# Fitting a nanobody to a bacterial GST N-terminal domain

How does a binder grip a surface that mixes greasy rings with polar groups? The site on this bacterial GST N-terminal domain-containing protein offered two loop phenylalanines, a helical face bearing a tyrosine and alanines, and a loop containing threonines. Burying nonpolar surface is favorable, but covering a polar group is costly unless it finds a partner.

All structures and binding outcomes here were computed, and none was measured.

Target sequence: MSSNSPKLALYYFDACPYCQRVLAQVAELKVEVELCNTFITQEHAAKLYRDTGRTTVPCLYIDNKPMHESKDIIKWLNANVEQLTKIS

Starting nanobody: QVQLVESGGGLVQTGGSLRLSCAASGRSSIYYNMGWFRQAPGKEREFVSSIIILINLTFYANSVKGRFTISRDNAKNTVYLQMNSLKAEDTAVYYCAAADVNRKIKEDGGNVDYWGQGTQVTVSS

The predicted pose of the binder on its target:
């Protein structure tokens, strides 16, 4: 039972190929992730810049801590899937 | 691929103004951070200005701050460089640059994926 599941938010835009790789893994694992589109909502891009010094996506926030790089994000998701909240 | 075409260069007297345009084609410019570089005869290409598209944040070389303004018109797929109070030192070929939206244009030209062919700006007294 995941009683201490971290809060996940993925910063992305649709045409980003690396973002699509992360989105595909999220869908495969059925993990609940807040989706924050940086092309639709400027404040998402602004938050990324304030926190990281760049507007680079994909970026997965894990309990408000940003993690860049699609490979690292996917590795983290796979390694932690048992403890993550799933969609119903 | 993207093609960048600069225009608006020419001959102008000291204190004058020019507006450079860079039209992007092949793919929408919303996917690129854009910038301007310049190269004077016998000198290395140097950074002039850039813009981070998603947050409309602009950067300028110290030598042009307060005189030059970078801007965009997304509908026209075009970036502009408004150059005011021109000096002889501004004489150069001006190049438009584009980098993937996920990357920041570095002042040394790093991360630039596409360059325009350049437009000549000549400032005379």
């Amino acid at each position: 039972m995941s009683s201490n599941s971290p809060k996940l938010a993925l910063y992305y835009f649709d045409a980003c190929p690396y973002c699509q790789r992360v989105l595909a893994q999220v869908a495969e694992l059925k993990v609940e992730v807040e989706l924050c589109n940086t092309f639709i909502t400027q404040e998402h891009a602004a938050k990324l810049y304030r926190d990281t010094g760049r507007t680079t996506v994909p970026c997965l926030y894990i309990d408000n801590k940003p993690m860049h790089e699609s490979k690292d994000i996917i590795k983290w998701l796979n390694a932690n899937v048992e403890q993550l909240t799933k969609i119903s | 691929q993207v093609q960048l075409v600069e225009s608006g260069g020419g001959l102008v007297q000291t204190g004058g103004s020019l507006r450079l345009s860079c039209a992007a084609s092949g793919r929408s410019s919303i996917y690129y951070n854009m910038g301007w570089f310049r190269q004077a005869p016998g000198k290395e290409r140097e950074f002039v200005s850039s813009i981070i598209i998603l947050i409309n944040l602009t950067f300028y070389a110290n030598s042009v701050k307060g005189r030059f303004t970078i801007s965009r018109d997304n509908a026209k797929n075009t970036v502009y460089l408004q150059m005011n109070s021109l000096k002889a030192e501004d004489t150069a070929v001006y190049y438009c640059a584009a980098a993937d939206v996920n990357r920041k244009i570095k002042e040394d030209g790093g991360n630039v994926d596409y360059w325009g062919q350049g437009t000549q700006v000549t400032v005379s007294s």

Numbering runs sequentially along each chain, without an antibody scheme. Each step mutated the nanobody that was the running best and was compared with it.

## Step 1

With Ile30 to Arg and Val101 to Phe, predicted binding weakened sharply. Ile30 in CDR1 had rested on the target's Phe39, and Val101 in CDR3 on its Phe13 and Phe39. The variant could not be placed reliably. Either a charge or extra bulk beside those rings could have been responsible.

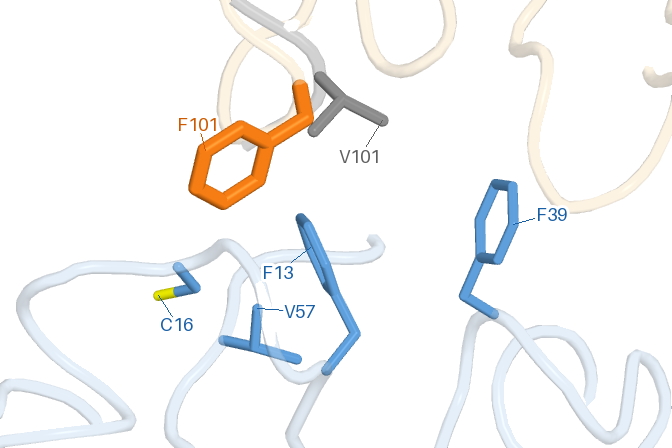
Val101 to Phe, with the old side chain in gray, the new in orange, and target Phe13, Cys16, Phe39 and Val57 in blue. Throughout, dashed lines are the polar contacts of just the one model drawn; some don't hold up in repeat predictions, and the text doesn't count them.

## Step 2

Next came Ile30 to Val and Tyr31 to His, and predicted affinity fell steeply. Tyr31 in CDR1 had spanned the target's Phe13, Ala15 and Phe39. No dependable complex emerged, perhaps because the smaller, more polar histidine covered that patch poorly, though Ile30 was shortened too.

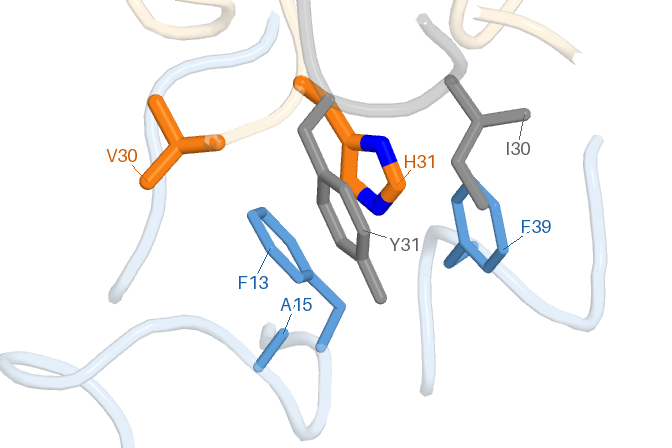
Tyr31 to His and Ile30 to Val beside target Phe13, Ala15 and Phe39.

## Step 3

The computed verdict on Ile30 to Leu and Ile55 to His was greatly reduced binding. Ile55 in CDR2 had nestled among the target's Ala45, Ala46, Tyr49 and Thr55. A polar ring may have suited that largely nonpolar spot badly, but the variant's placement was too uncertain to tell.

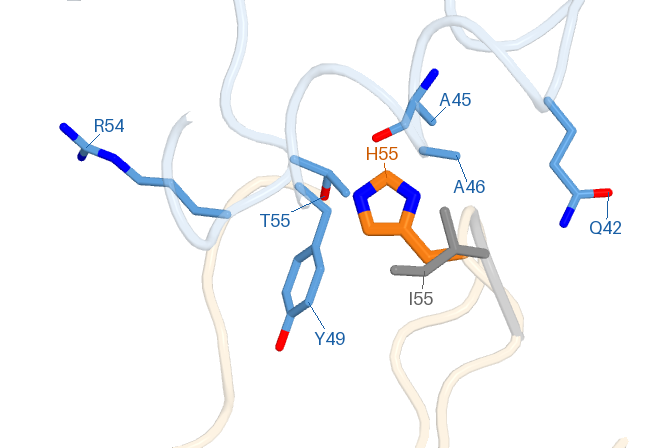
Ile55 to His, overlaid on the earlier pose, near target Ala45, Ala46, Tyr49 and Thr55.

## Step 4

Consider Ile30 to Met, Ile55 to Glu and Leu57 to Tyr, which together lowered predicted affinity severely. Leu57 in CDR2 had leaned on the target's Tyr49, and the variant found no convincing orientation. Burying a carboxylate against the helix at binder position 55 was one plausible cost.

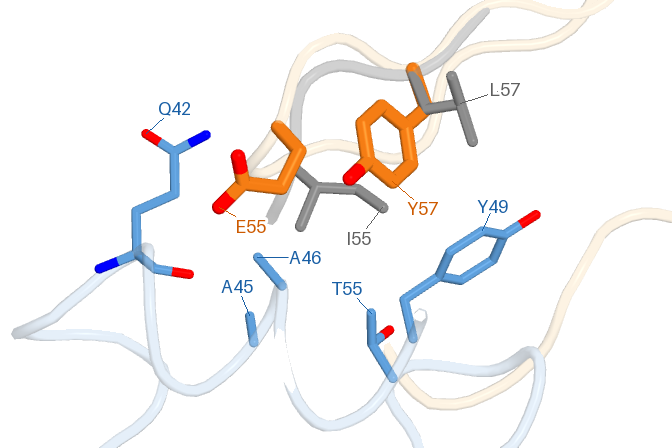
Ile55 to Glu and Leu57 to Tyr, overlaid on the earlier pose, near target Ala45, Ala46, Tyr49 and Thr55.

## Step 5

Given Leu57 to Lys and Lys104 to Glu, the nanobody was expected to hold the target more tightly. Lys57 kept the contact with target Tyr49; lysine can lay its methylenes on a ring while leaving its charge in water. Lys104 in CDR3 had grazed that tyrosine, and Glu104 also brushed the target's Gly53 and Arg54, possibly bringing some charge complementarity. Both mutations were carried forward, their shares unresolved.

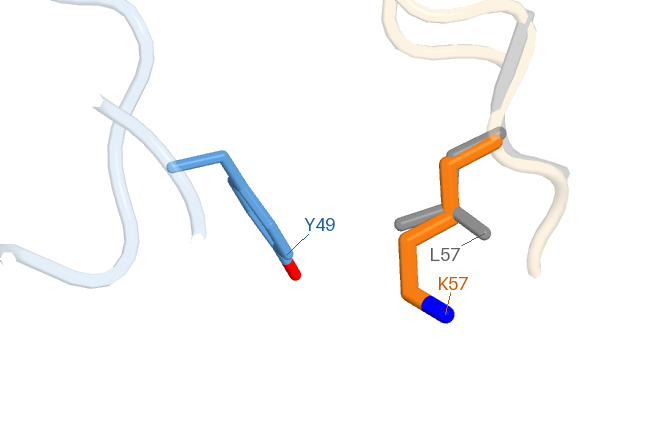
Leu57 to Lys beside target Tyr49.

## Step 6

The variant with Ile55 to Val and Ala99 to Gly outperformed the running best in predicted binding. Val55 gave up the target's Ala46 but retained its Ala45, Tyr49 and Thr55. Position 99 in CDR3 made no lasting contact before or after. Elsewhere, the binder's Leu54 reached target Thr55 and its Val101 settled against target Phe39, from which Ile30 eased away. The loops may have seated better, and both mutations were kept.

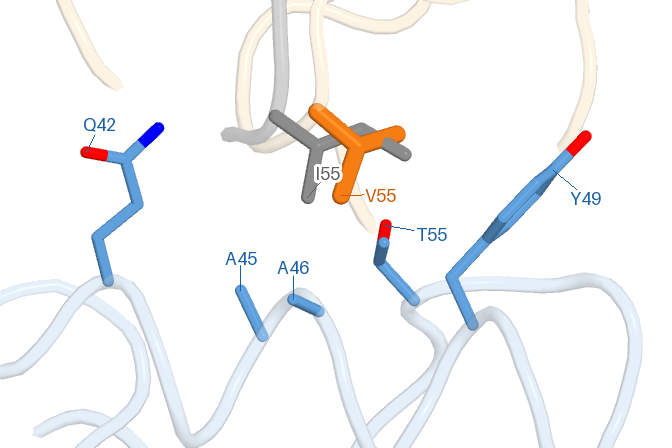
Ile55 to Val near target Ala45, Ala46, Tyr49 and Thr55.

## Step 7

With Val55 to Pro and Lys57 to Ser, modelled binding weakened greatly. The nanobody took up a different pose, in which neither position kept a stable contact. Proline may have distorted CDR2, and serine may have been too short to reach the target's Tyr49.

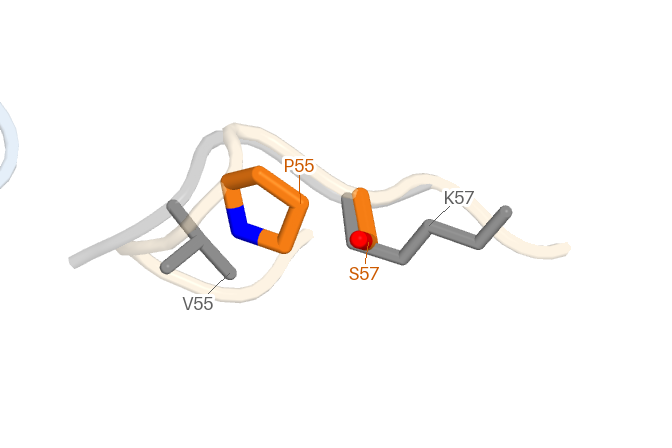
Val55 to Pro and Lys57 to Ser, with the old binder overlaid on the new pose and no target residue close enough to draw.

## Step 8

Tyr31 to Asn, Leu54 to Tyr and Val101 to Met followed, and predicted affinity was much worse. All three original residues had touched the target's Phe39, with Leu54 in CDR2 also meeting its Ala45 and Thr55. Reshaping this whole cluster left no trustworthy model and no way to single out one mutation.

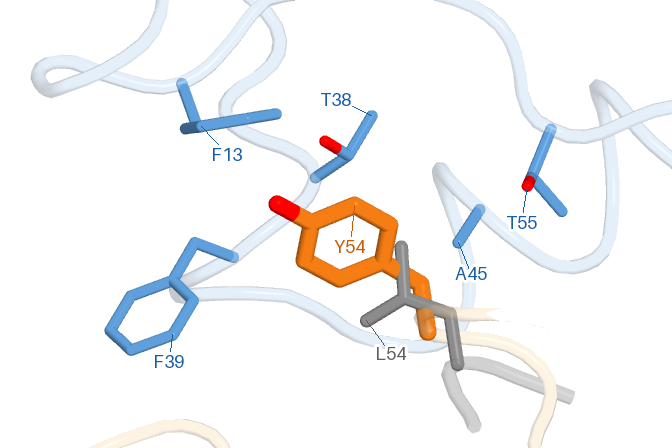
Leu54 to Tyr near target Phe13, Thr38, Phe39, Ala45 and Thr55.

## Step 9

For Met34 to Ile, Thr58 to Pro and Arg103 to Asp, the computed verdict was improved binding. These positions, in CDR1, CDR2 and CDR3 respectively, had no persistent target contact before or after, so contacts did not explain the gain. Loop shape or overall charge may have mattered. All three joined the running best.

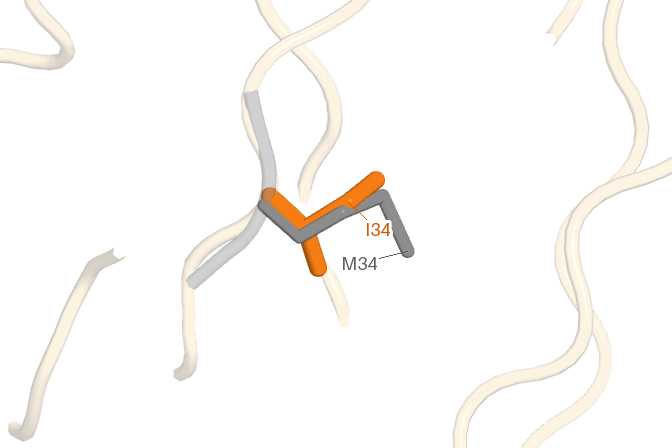
Met34 to Ile, with no target residue close enough to draw.

## Step 10

Take Tyr31 to Val and Ile52 to Leu, which left predicted affinity far lower. Val31 reached only the target's Phe39, abandoning Phe13 and Ala15. In CDR2, Ile52 had skimmed target Tyr49 and Thr55, and Leu52 sat more firmly on the tyrosine. However, the binder's Leu54, Lys57 and Val101 lost their contacts with target Thr38, Tyr49 and Phe39 respectively, suggesting a wider loosening.

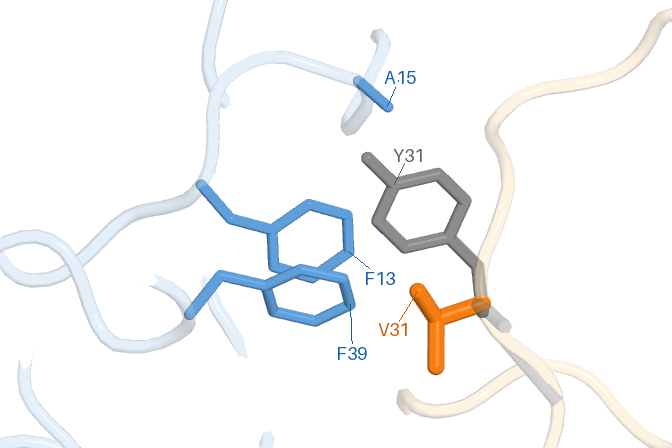
Tyr31 to Val near target Phe13, Ala15 and Phe39.

## Step 11

Carrying Ile30 to Tyr and Lys57 to Gln, the nanobody was predicted to hold the target about equally tightly. Tyr30 only brushed target Phe39, as isoleucine had, and Gln57 lay against target Tyr49 like the lysine. A positive charge there thus seemed dispensable. The running best stayed unchanged.

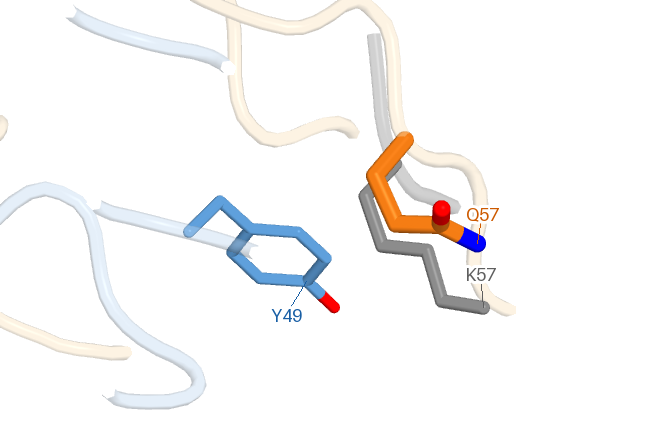
Lys57 to Gln beside target Tyr49.

## Step 12

The combination of Ile30 to Leu, Tyr31 to Thr and Glu104 to Lys fell far short of the running best in predicted binding. It removed the ring spanning target Phe13, Ala15 and Phe39 and restored a positive charge near target Arg54. Either could have hurt, but no reliable complex was available to inspect.

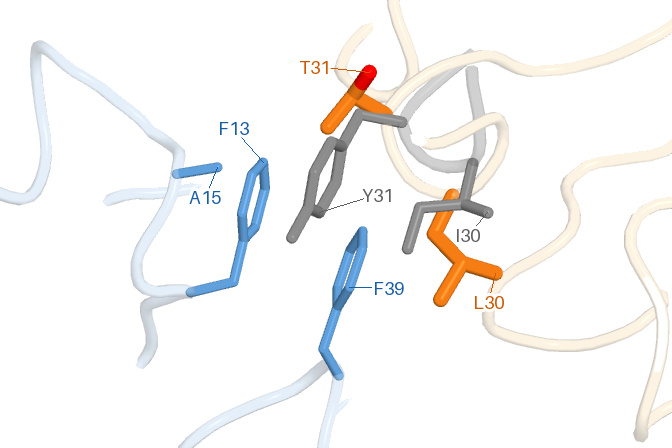
Tyr31 to Thr and Ile30 to Leu near target Phe13, Ala15 and Phe39.

## Step 13

With Tyr31 to Phe, Ile52 to Pro and Asn102 to Trp, predicted binding dropped heavily. Asn102 in CDR3 had fitted against the target's Thr56 and Val57, hydrogen bonding through its own backbone to the former and through its side chain to the backbone of the latter. Tryptophan could hardly mimic that small amide, although the lost hydroxyl or new proline might also explain why no clear pose emerged.

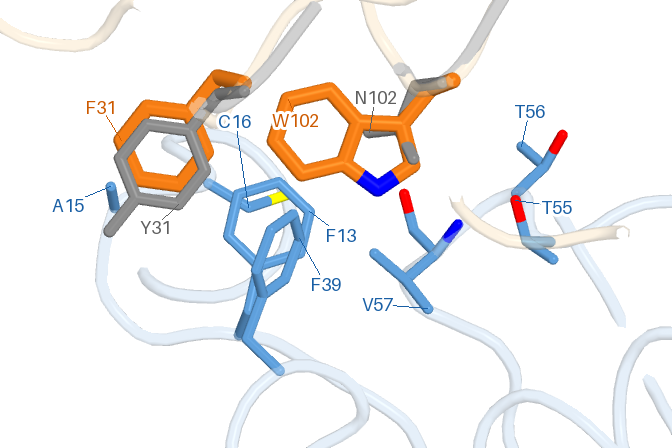
Asn102 to Trp and Tyr31 to Phe, overlaid on the earlier pose, near target Phe13, Phe39, Thr56 and Val57.

## Step 14

Then came Ile52 to Asn and Phe59 to Met, and computed affinity worsened. Asn52 turned a glancing contact with target Thr55 into a hydrogen bond. However, Met59 in CDR2 lost the phenylalanine's light touch on target Tyr49, and the binder's Leu54 slipped off target Thr38. The new bond apparently did not repay the lost packing.

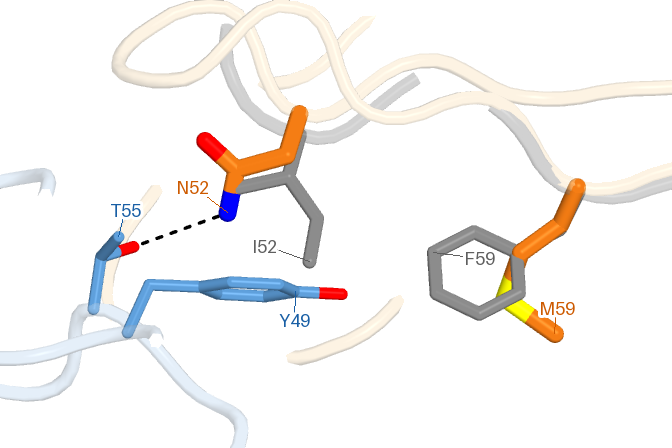
Ile52 to Asn and Phe59 to Met near target Tyr49 and Thr55.

## Step 15

The prediction for Leu54 to Met and Lys57 to Leu was much reduced binding. Met54 kept the leucine's contacts with target Thr38, Phe39, Ala45 and Thr55 and added Phe13, while Leu57 still lay on target Tyr49. The contacts did not account for the loss, a reminder that touching more residues need not mean fitting better.

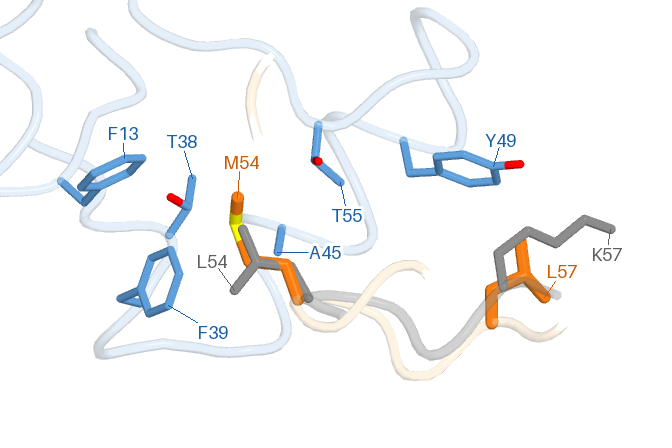
Leu54 to Met and Lys57 to Leu near target Phe13, Thr38, Phe39, Ala45, Tyr49 and Thr55.

## Step 16

Consider Phe59 to Tyr and Asn102 to Leu, which lowered expected affinity drastically. Phe59 had only grazed target Tyr49, making position 102 the likelier cause, although the variant's binding mode was unresolved. Leucine resembles asparagine in size, but its side chain cannot hydrogen bond to the backbone of target Val57.

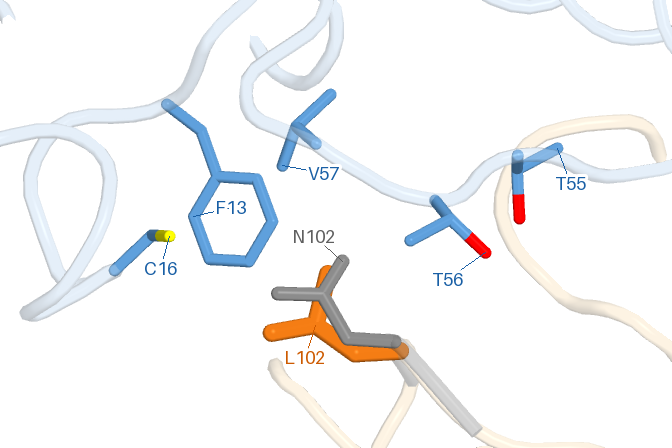
Asn102 to Leu near target Thr55, Thr56 and Val57.

## Step 17

With Leu54 to Gly and Val101 to Thr in place, the target was expected to be held far more weakly. Glycine removed the side chain bridging target Thr38, Phe39, Ala45 and Thr55, and threonine introduced a hydroxyl where valine had met target Phe13 and Phe39. Lost nonpolar burial plausibly explained the lack of a credible pose.

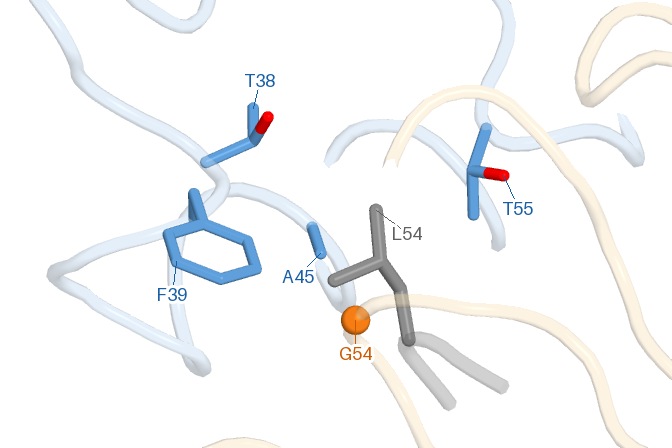
Leu54 to Gly near target Thr38, Phe39, Ala45 and Thr55.

## Step 18

The set Tyr31 to Phe, Lys57 to Glu and Asn102 to Ser badly underperformed the running best in predicted binding. No secure placement was found. Serine, though polar, may have been too short to replace the amide at target Val57. The tyrosine's missing hydroxyl and the reversed charge beside target Tyr49 were also possible causes.

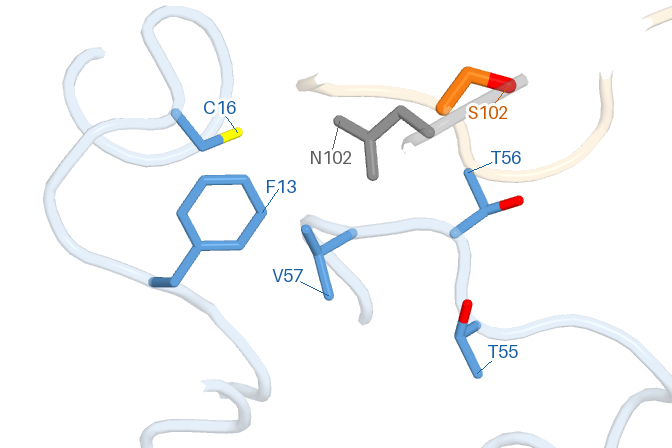
Asn102 to Ser near target Thr55, Thr56 and Val57.

## Step 19

With Ile30 to Ser and Leu54 to Arg, predicted binding weakened markedly. Ser30 still skimmed target Phe39. The binder's new arginine touched target Phe39 and Gln42 and hydrogen bonded to Gln42 and the backbone of Thr38, but left Ala45 and Thr55. Polar bonds seemed a poor exchange for the leucine's fit.

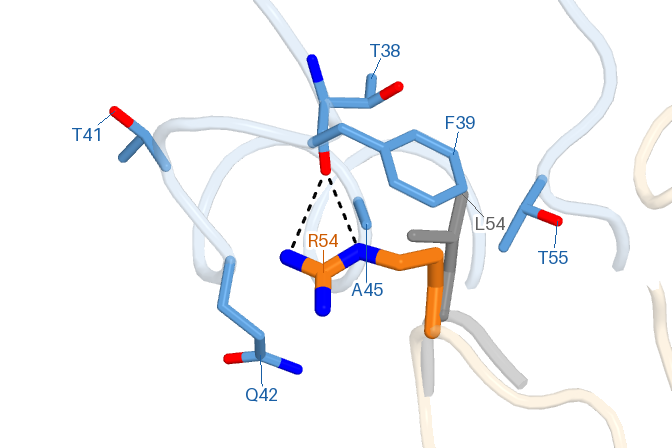
Leu54 to Arg near target Thr38, Phe39, Gln42, Ala45 and Thr55.

## What this target wants from a binder

The best design was the one from step 9, carrying Ile34, Val55, Lys57, Pro58, Gly99, Asp103 and Glu104. Its interface was modelled with confidence, and its predicted binding was far better than the starting design's.

Final nanobody: QVQLVESGGGLVQTGGSLRLSCAASGRSSIYYNIGWFRQAPGKEREFVSSIIILVNKPFYANSVKGRFTISRDNAKNTVYLQMNSLKAEDTAVYYCAAGDVNDEIKEDGGNVDYWGQGTQVTVSS

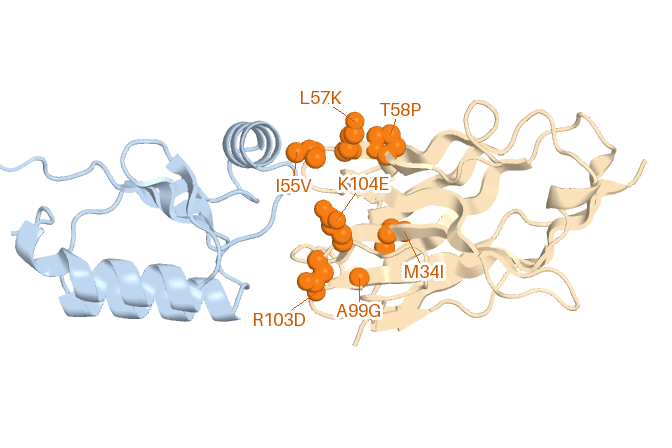
The whole final complex, with the target in pale blue, the binder in pale orange and side chains that differ from the start as orange spheres.

The predictions favored a nonpolar cluster around the target's Phe13 and Phe39, built from the binder's Tyr31, Leu54 and Val101: a broad ring and two branched aliphatic side chains. Against the target's helix, they favored a compact valine at binder position 55 and a long, polar-tipped lysine or glutamine at 57, lying on target Tyr49. The binder's Asn102 supplied the polar anchor, its small amide reaching the backbone of target Val57.

Every variant that altered binder position 31, 54, 101 or 102 was predicted to bind far worse, although none of those mutations was tested alone. The predictions therefore favored preserving these four, avoiding charge or proline at binder position 55, and not trading nonpolar packing for extra hydrogen bonds. The modelled gains came from a slight trim at 55 and from changes at or beyond the rim of the interface.